Engineer: The target is a DUF1320 domain-containing protein from Opitutae: MTNWTTLTLTDLEDYLLAPQIAALRTAALADGQDDPVARTIADVVIEVRNRVAQCGTNKVSPTAGTIPPELLVHAAYIALERAQGRIPSLTLEDFQIRMANEARKILREVGKCDFKITQPSDGIETTDVISGGGASIIAGNSRPYGRDQLQHL

The starting design is a 76-residue minibinder: DHERRRTKQELLEELEEPIFEKYAPEVEEVFRELRRARRRGDPEGVRKLRERLQNLHREYKRSIEEAKEKVEKLFQ

This is the structural model for those sequences.
Amino acid sequence: MTNWTTLTLTDLEDYLLAPQIAALRTAALADGQDDPVARTIADVVIEVRNRVAQCGTNKVSPTAGTIPPELLVHAAYIALERAQGRIPSLTLEDFQIRMANEARKILREVGKCDFKITQPSDGIETTDVISGGGASIIAGNSRPYGRDQLQHL
Amino acid sequence: DHERRRTKQELLEELEEPIFEKYAPEVEEVFRELRRARRRGDPEGVRKLRERLQNLHREYKRSIEEAKEKVEKLFQ
């Protein structure tokens, strides 16, 4: 339905060397703990969607978990950098850290309307994101809520 | 505009930034090609593109090492 894309564990692994892949997979498969990789991916996706929404000429896909294809590389490197803080055995190299720094710069440009993205085929206007629907559109359409819904319970 | 003396670290950063700027777009393009290959169900294409990403990483590291050696020679 949407022409936006998702960030996956496979996407993160593409940017890693073999020892880093082993560390990432071990953390992603851990039972009895929150999956730090999945949580990191989810957090970064929300941040990317927030940055897209900051520019009033952008639409945001209501499909949960999606981001513009142009931002996938950048989201992946930011996720790797954050995962490094949660996975003791994951150590990034200089290139990967520089890519994460560049990615954060690009996300700031997106929020300033200085970086062009593919508009979502299922998008809704971002001008209303702050006024009450913002949490729903940033997370996707999985759980819309509002004051009126709560008051009628 | 280069009249002030540069520290070793400042010169190294000046040499390394163009190297990063050379390789970053290539890595981004290979990643986009890799995503397209996965969507088409082309596992051989995926394998070749992963190898190309590893080669780009290796070339970057080699270029960075050469820049570090050049700076070391200038500051001996």

How does it sit?

Analyst: All structures and binding outcomes here are computed, not measured. The binder's first helix lays F20 against target F95, R98, M99 and E102, and F31 against target D11, Y15, L72 and V73. Its E16 pairs with target R98, while R35 and R38 pair with target D11 and D14. The second helix adds R50, H57, Y60 and K61. This design is our first reference, replaced whenever a variant improves on it.

Engineer: What's the binding outcome of E28F?

Analyst: A predicted reduction. This first-helix glutamate rests on target V73 and M99, and phenylalanine also reaches H74 and E102. The wider contact doesn't explain the loss.

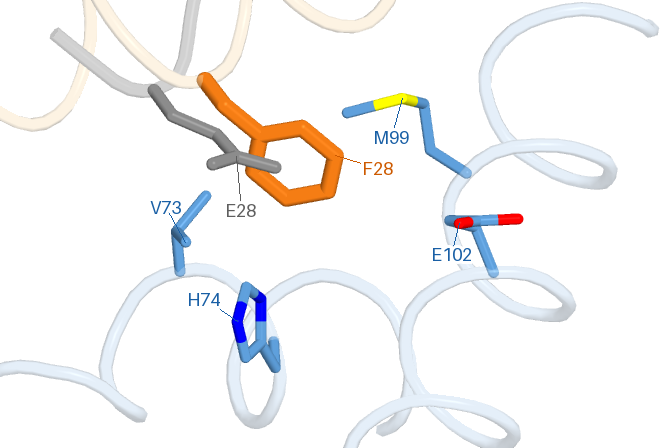
E28F beside target V73, H74, M99 and E102, with the old side chain gray, the new one orange and target residues blue. These views use one predicted model apiece and draw its polar contacts as dashes; the text follows the consensus of the predictions, so the two can differ.

Engineer: Tighter or looser after F20Y?

Analyst: Much looser, as modelled. Tyrosine keeps target R98 and M99 but loses F95 and E102, and binder Y60 loses its hydrogen bonds to target D94 and R98. The site may have little room for an added hydroxyl.

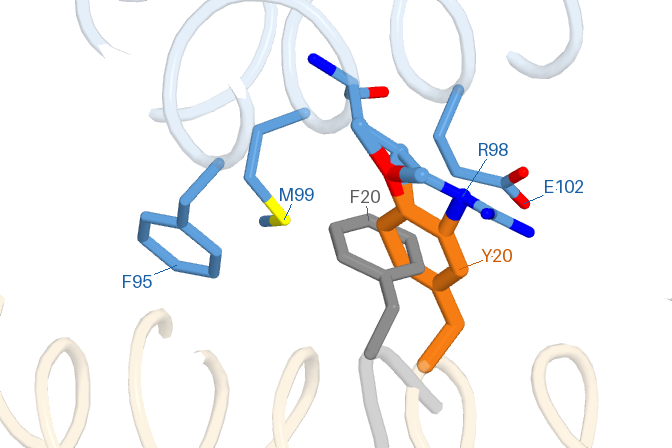
F20Y with target F95, R98, M99 and E102.

Engineer: Would F20R/R35F strengthen the grip?

Analyst: No, the predicted grip weakens greatly, and no reliable placement emerges. The pair puts a charge where a ring packed, and a ring where arginine bonded to target T5 and D11. Their effects can't be separated.

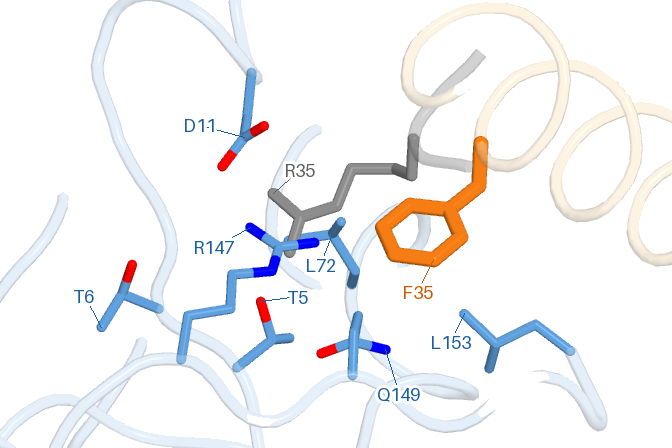
R35F with nearby target residues, including T5, D11 and L72.

Engineer: Tell me whether R35K/R38N gains or loses affinity.

Analyst: It loses a great deal of predicted affinity, and its position is uncertain. Both first-helix arginines paired with target aspartates. Lysine keeps a charge, but short, neutral asparagine can't form a salt bridge with D14, a plausible cost.

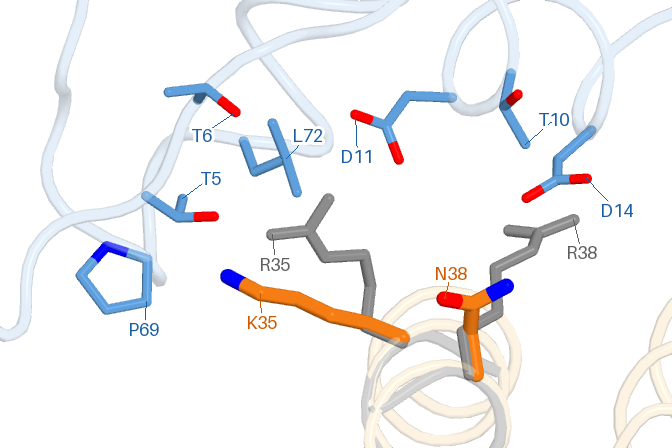
R35K/R38N laid onto the reference's pose, near target T5, D11, D14 and L72.

Engineer: What's the outcome of Y23L/R35S?

Analyst: No meaningful predicted shift. In the first helix, Y23 only grazed target F95, and leucine makes no lasting contact. Serine at 35 gives up the bonds to target T5 and D11 and just brushes L72, so those bonds look dispensable.

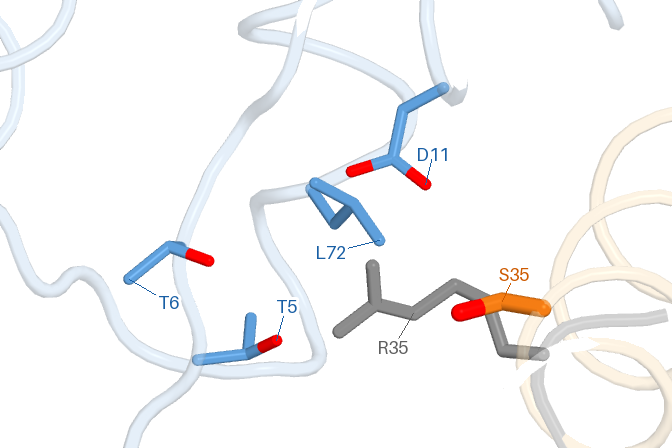
R35S with target T5, T6, D11 and L72.

Engineer: Tighter or looser after F20L?

Analyst: Far looser in the prediction, although leucine touches the same target residues as phenylalanine. A flat ring probably fits between F95, R98 and M99 in a way that a smaller, branched chain cannot.

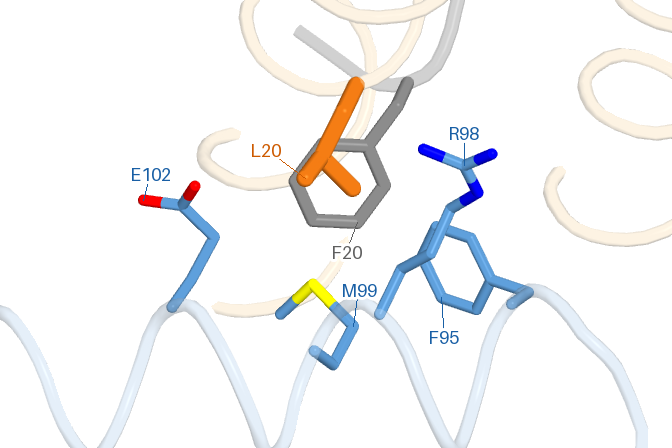
F20L among target F95, R98, M99 and E102.

Engineer: Would A24L strengthen the grip?

Analyst: No, it is expected to weaken it sharply. Alanine, one turn beyond F20, lightly touches target F95 and M99. Leucine presses against M99 and E102, and its bulk may keep the helix from settling.

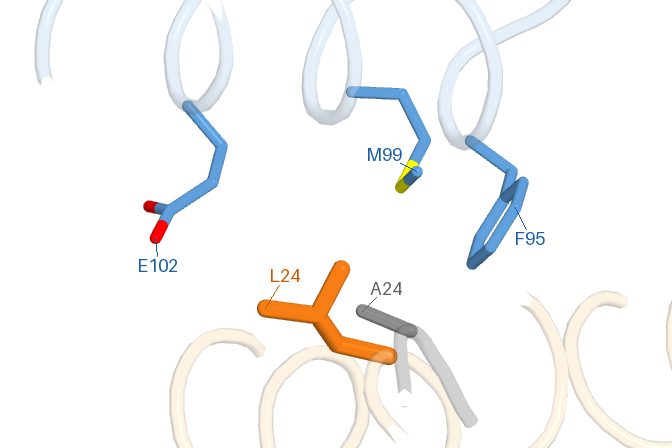
A24L near target F95, M99 and E102.

Engineer: Does V27E gain or lose affinity?

Analyst: It loses predicted affinity. This first-helix valine sits against target F95. Glutamate keeps that contact, reaches Y15 and hydrogen-bonds to Y77, but burying a charge among aromatic rings may cost more than the bond repays.

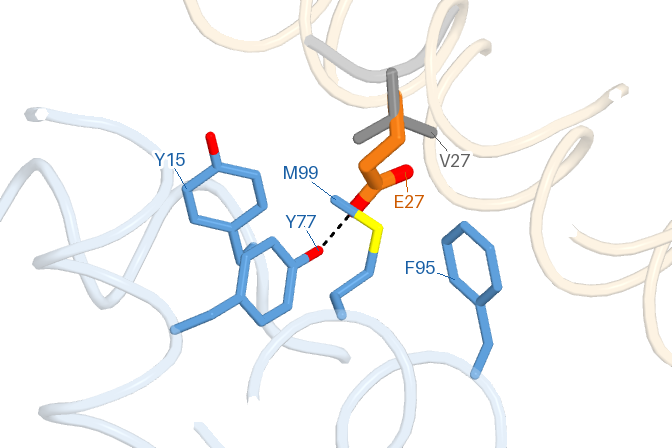
V27E with target Y15, Y77, F95 and M99.

Engineer: What's the outcome of F20N/F31Y?

Analyst: A large predicted reduction, with no dependable pose. Position 20 loses its ring, while 31 gains a hydroxyl near target L72 and V73. Earlier results make N20 suspect, but neither mutation is isolated.

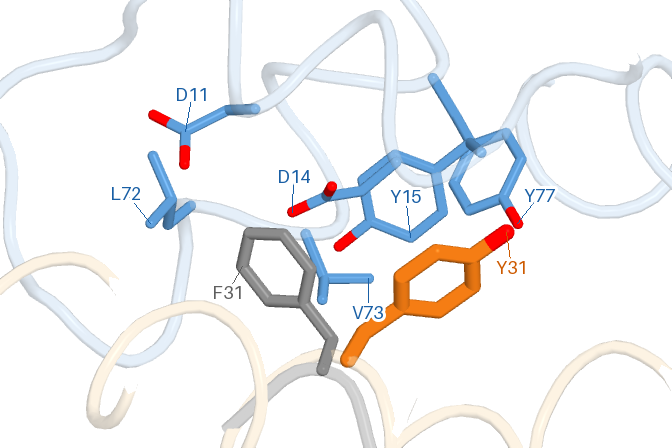
F31Y laid onto the reference's pose, near target D11, Y15, L72 and V73.

Engineer: Tighter or looser after E16I/E21K?

Analyst: Tighter, as computed, so this becomes the reference. Isoleucine trades the salt bridge with target R98 for packing, which arginine's long hydrocarbon stem allows. Along the same helix, position 21 had no stable contact and now pairs with target E102. Either change could contribute.

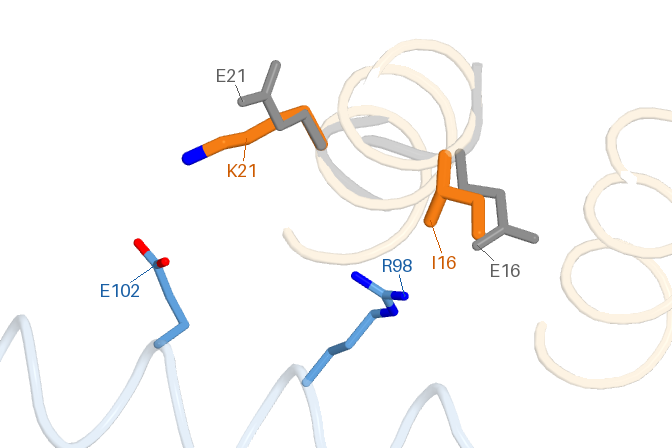
E16I/E21K with target R98 and E102.

Engineer: Would E28F strengthen this reference's grip?

Analyst: No, predicted binding weakens here too. The ring extends contact from target V73 to H74 and M99, while binder F31 shifts from target D11 to D14. Two losses suggest that a bulky ring suits this position poorly.

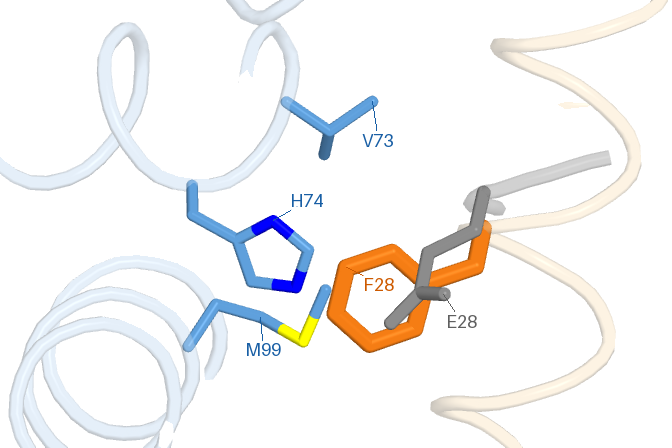
E28F with target V73, H74 and M99.

Engineer: Tell me whether K21L gains or loses affinity.

Analyst: Neither; predicted affinity is about the same, though the salt bridge to target E102 disappears with nothing replacing it. The earlier gain may therefore owe more to I16, or to removing E21's negative charge near E102. The reference keeps K21.

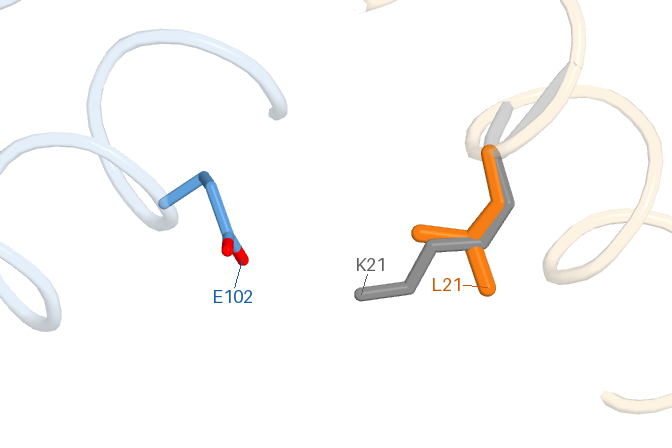
K21L beside target E102.

Engineer: What's the outcome of A24Y/K61H?

Analyst: A steep predicted reduction. Tyrosine lies against target M99 and E102 and hydrogen-bonds to H74, while histidine drops the second helix's salt bridge to target E93. Crowding at 24 would fit the leucine result, but the lost bridge could matter too.

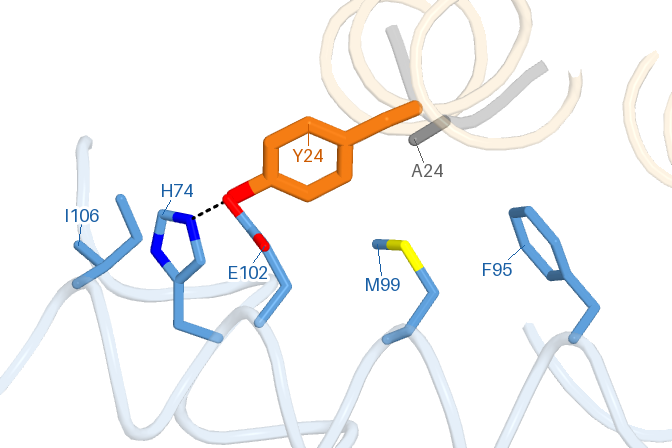
A24Y with target H74, F95, M99, E102 and I106.

Engineer: Tighter or looser after F31A/H57F?

Analyst: Neither, really, in the prediction. Alanine keeps only target Y15 of F31's partners. On the second helix, H57 has no steady contact in this reference, whereas phenylalanine meets target Y15, L17 and F95. One ring may compensate for the other. The reference stays.

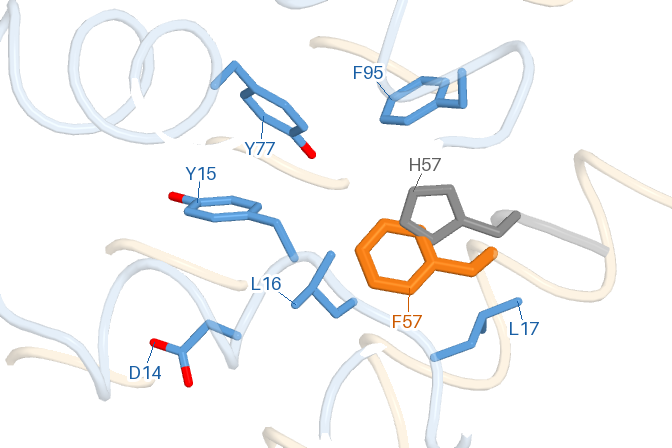
H57F with nearby target residues, including Y15, L17 and F95.

Engineer: Would F20H strengthen the grip?

Analyst: No, the modelled grip is far weaker. Histidine keeps phenylalanine's neighbours and hydrogen-bonds to target E102, which loses its bridge to binder K21. A smaller, polar ring seems a poor substitute for a wholly nonpolar one.

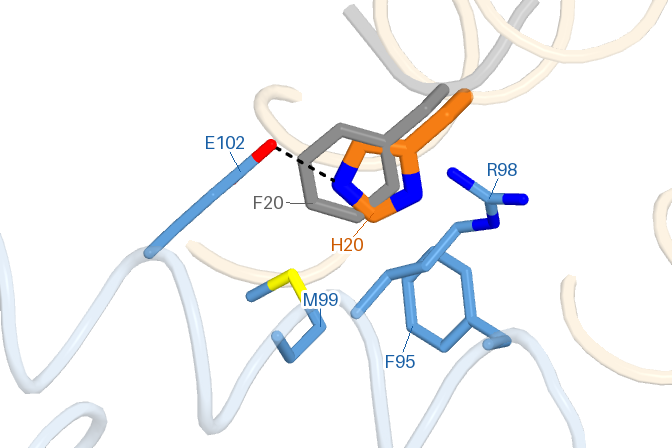
F20H among target F95, R98, M99 and E102.

Engineer: Does R38K gain or lose affinity?

Analyst: It gains predicted affinity and becomes the reference. Arginine touched target T10 and paired with D14, while lysine bridges both D11 and D14. Binder F31 also moves from target D11 and L72 toward D14 and Y77. Placing one charge between two aspartates plausibly explains the gain.

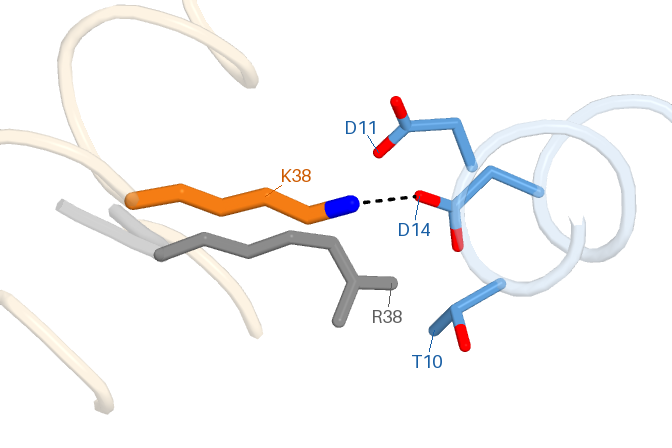
R38K with target T10, D11 and D14.

Engineer: What's the outcome of I16Y/K38N?

Analyst: A large predicted reduction, with the pose in doubt. Tyrosine replaces the isoleucine against target R98, and asparagine removes the charge serving D11 and D14. Both variants containing N38 fare badly, but each carries another mutation.

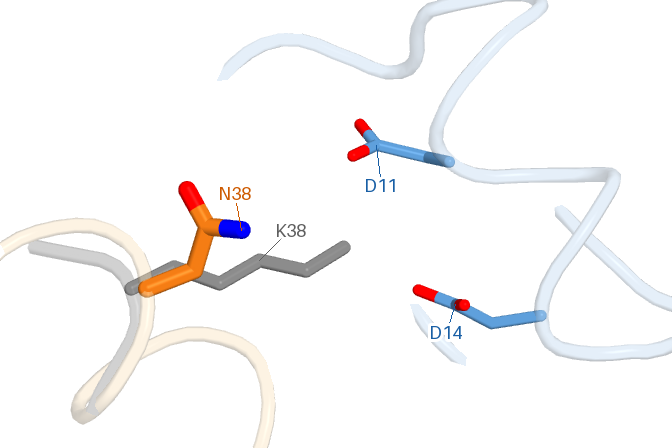
K38N laid onto the reference's pose, beside target D11 and D14.

Engineer: Which design comes out best?

Analyst: E16I/E21K/R38K, with a confidently predicted interface and better computed binding than the start: DHERRRTKQELLEELIEPIFKKYAPEVEEVFRELRRAKRRGDPEGVRKLRERLQNLHREYKRSIEEAKEKVEKLFQ

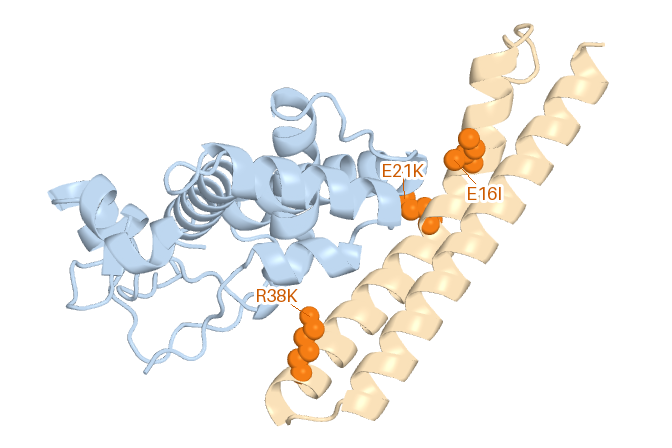
The final complex, with the target pale blue, the binder pale orange and side chains that differ from the start as orange spheres.

Engineer: What does this target want from a binder?

Analyst: The predictions favor phenylalanine at binder position 20, against target F95, R98 and M99; tyrosine, leucine and histidine all fall well short. Nearby, they favor small alanine at 24, nonpolar valine at 27 and glutamate over phenylalanine at 28. Isoleucine against target R98 works at 16 with either lysine or leucine at 21.

At target D11 and D14, they favor lysine at 38, while R35 seems replaceable. Target Y15 appears to welcome a ring, from 31 or perhaps 57. The second helix's R50, Y60 and K61 hold target D14, D94 and E93, though none is varied alone. Avoid bulk at 24 and 28, a negative charge at 27 and probably losing the positive charge at 38. Extra contacts alone don't promise tighter predicted binding.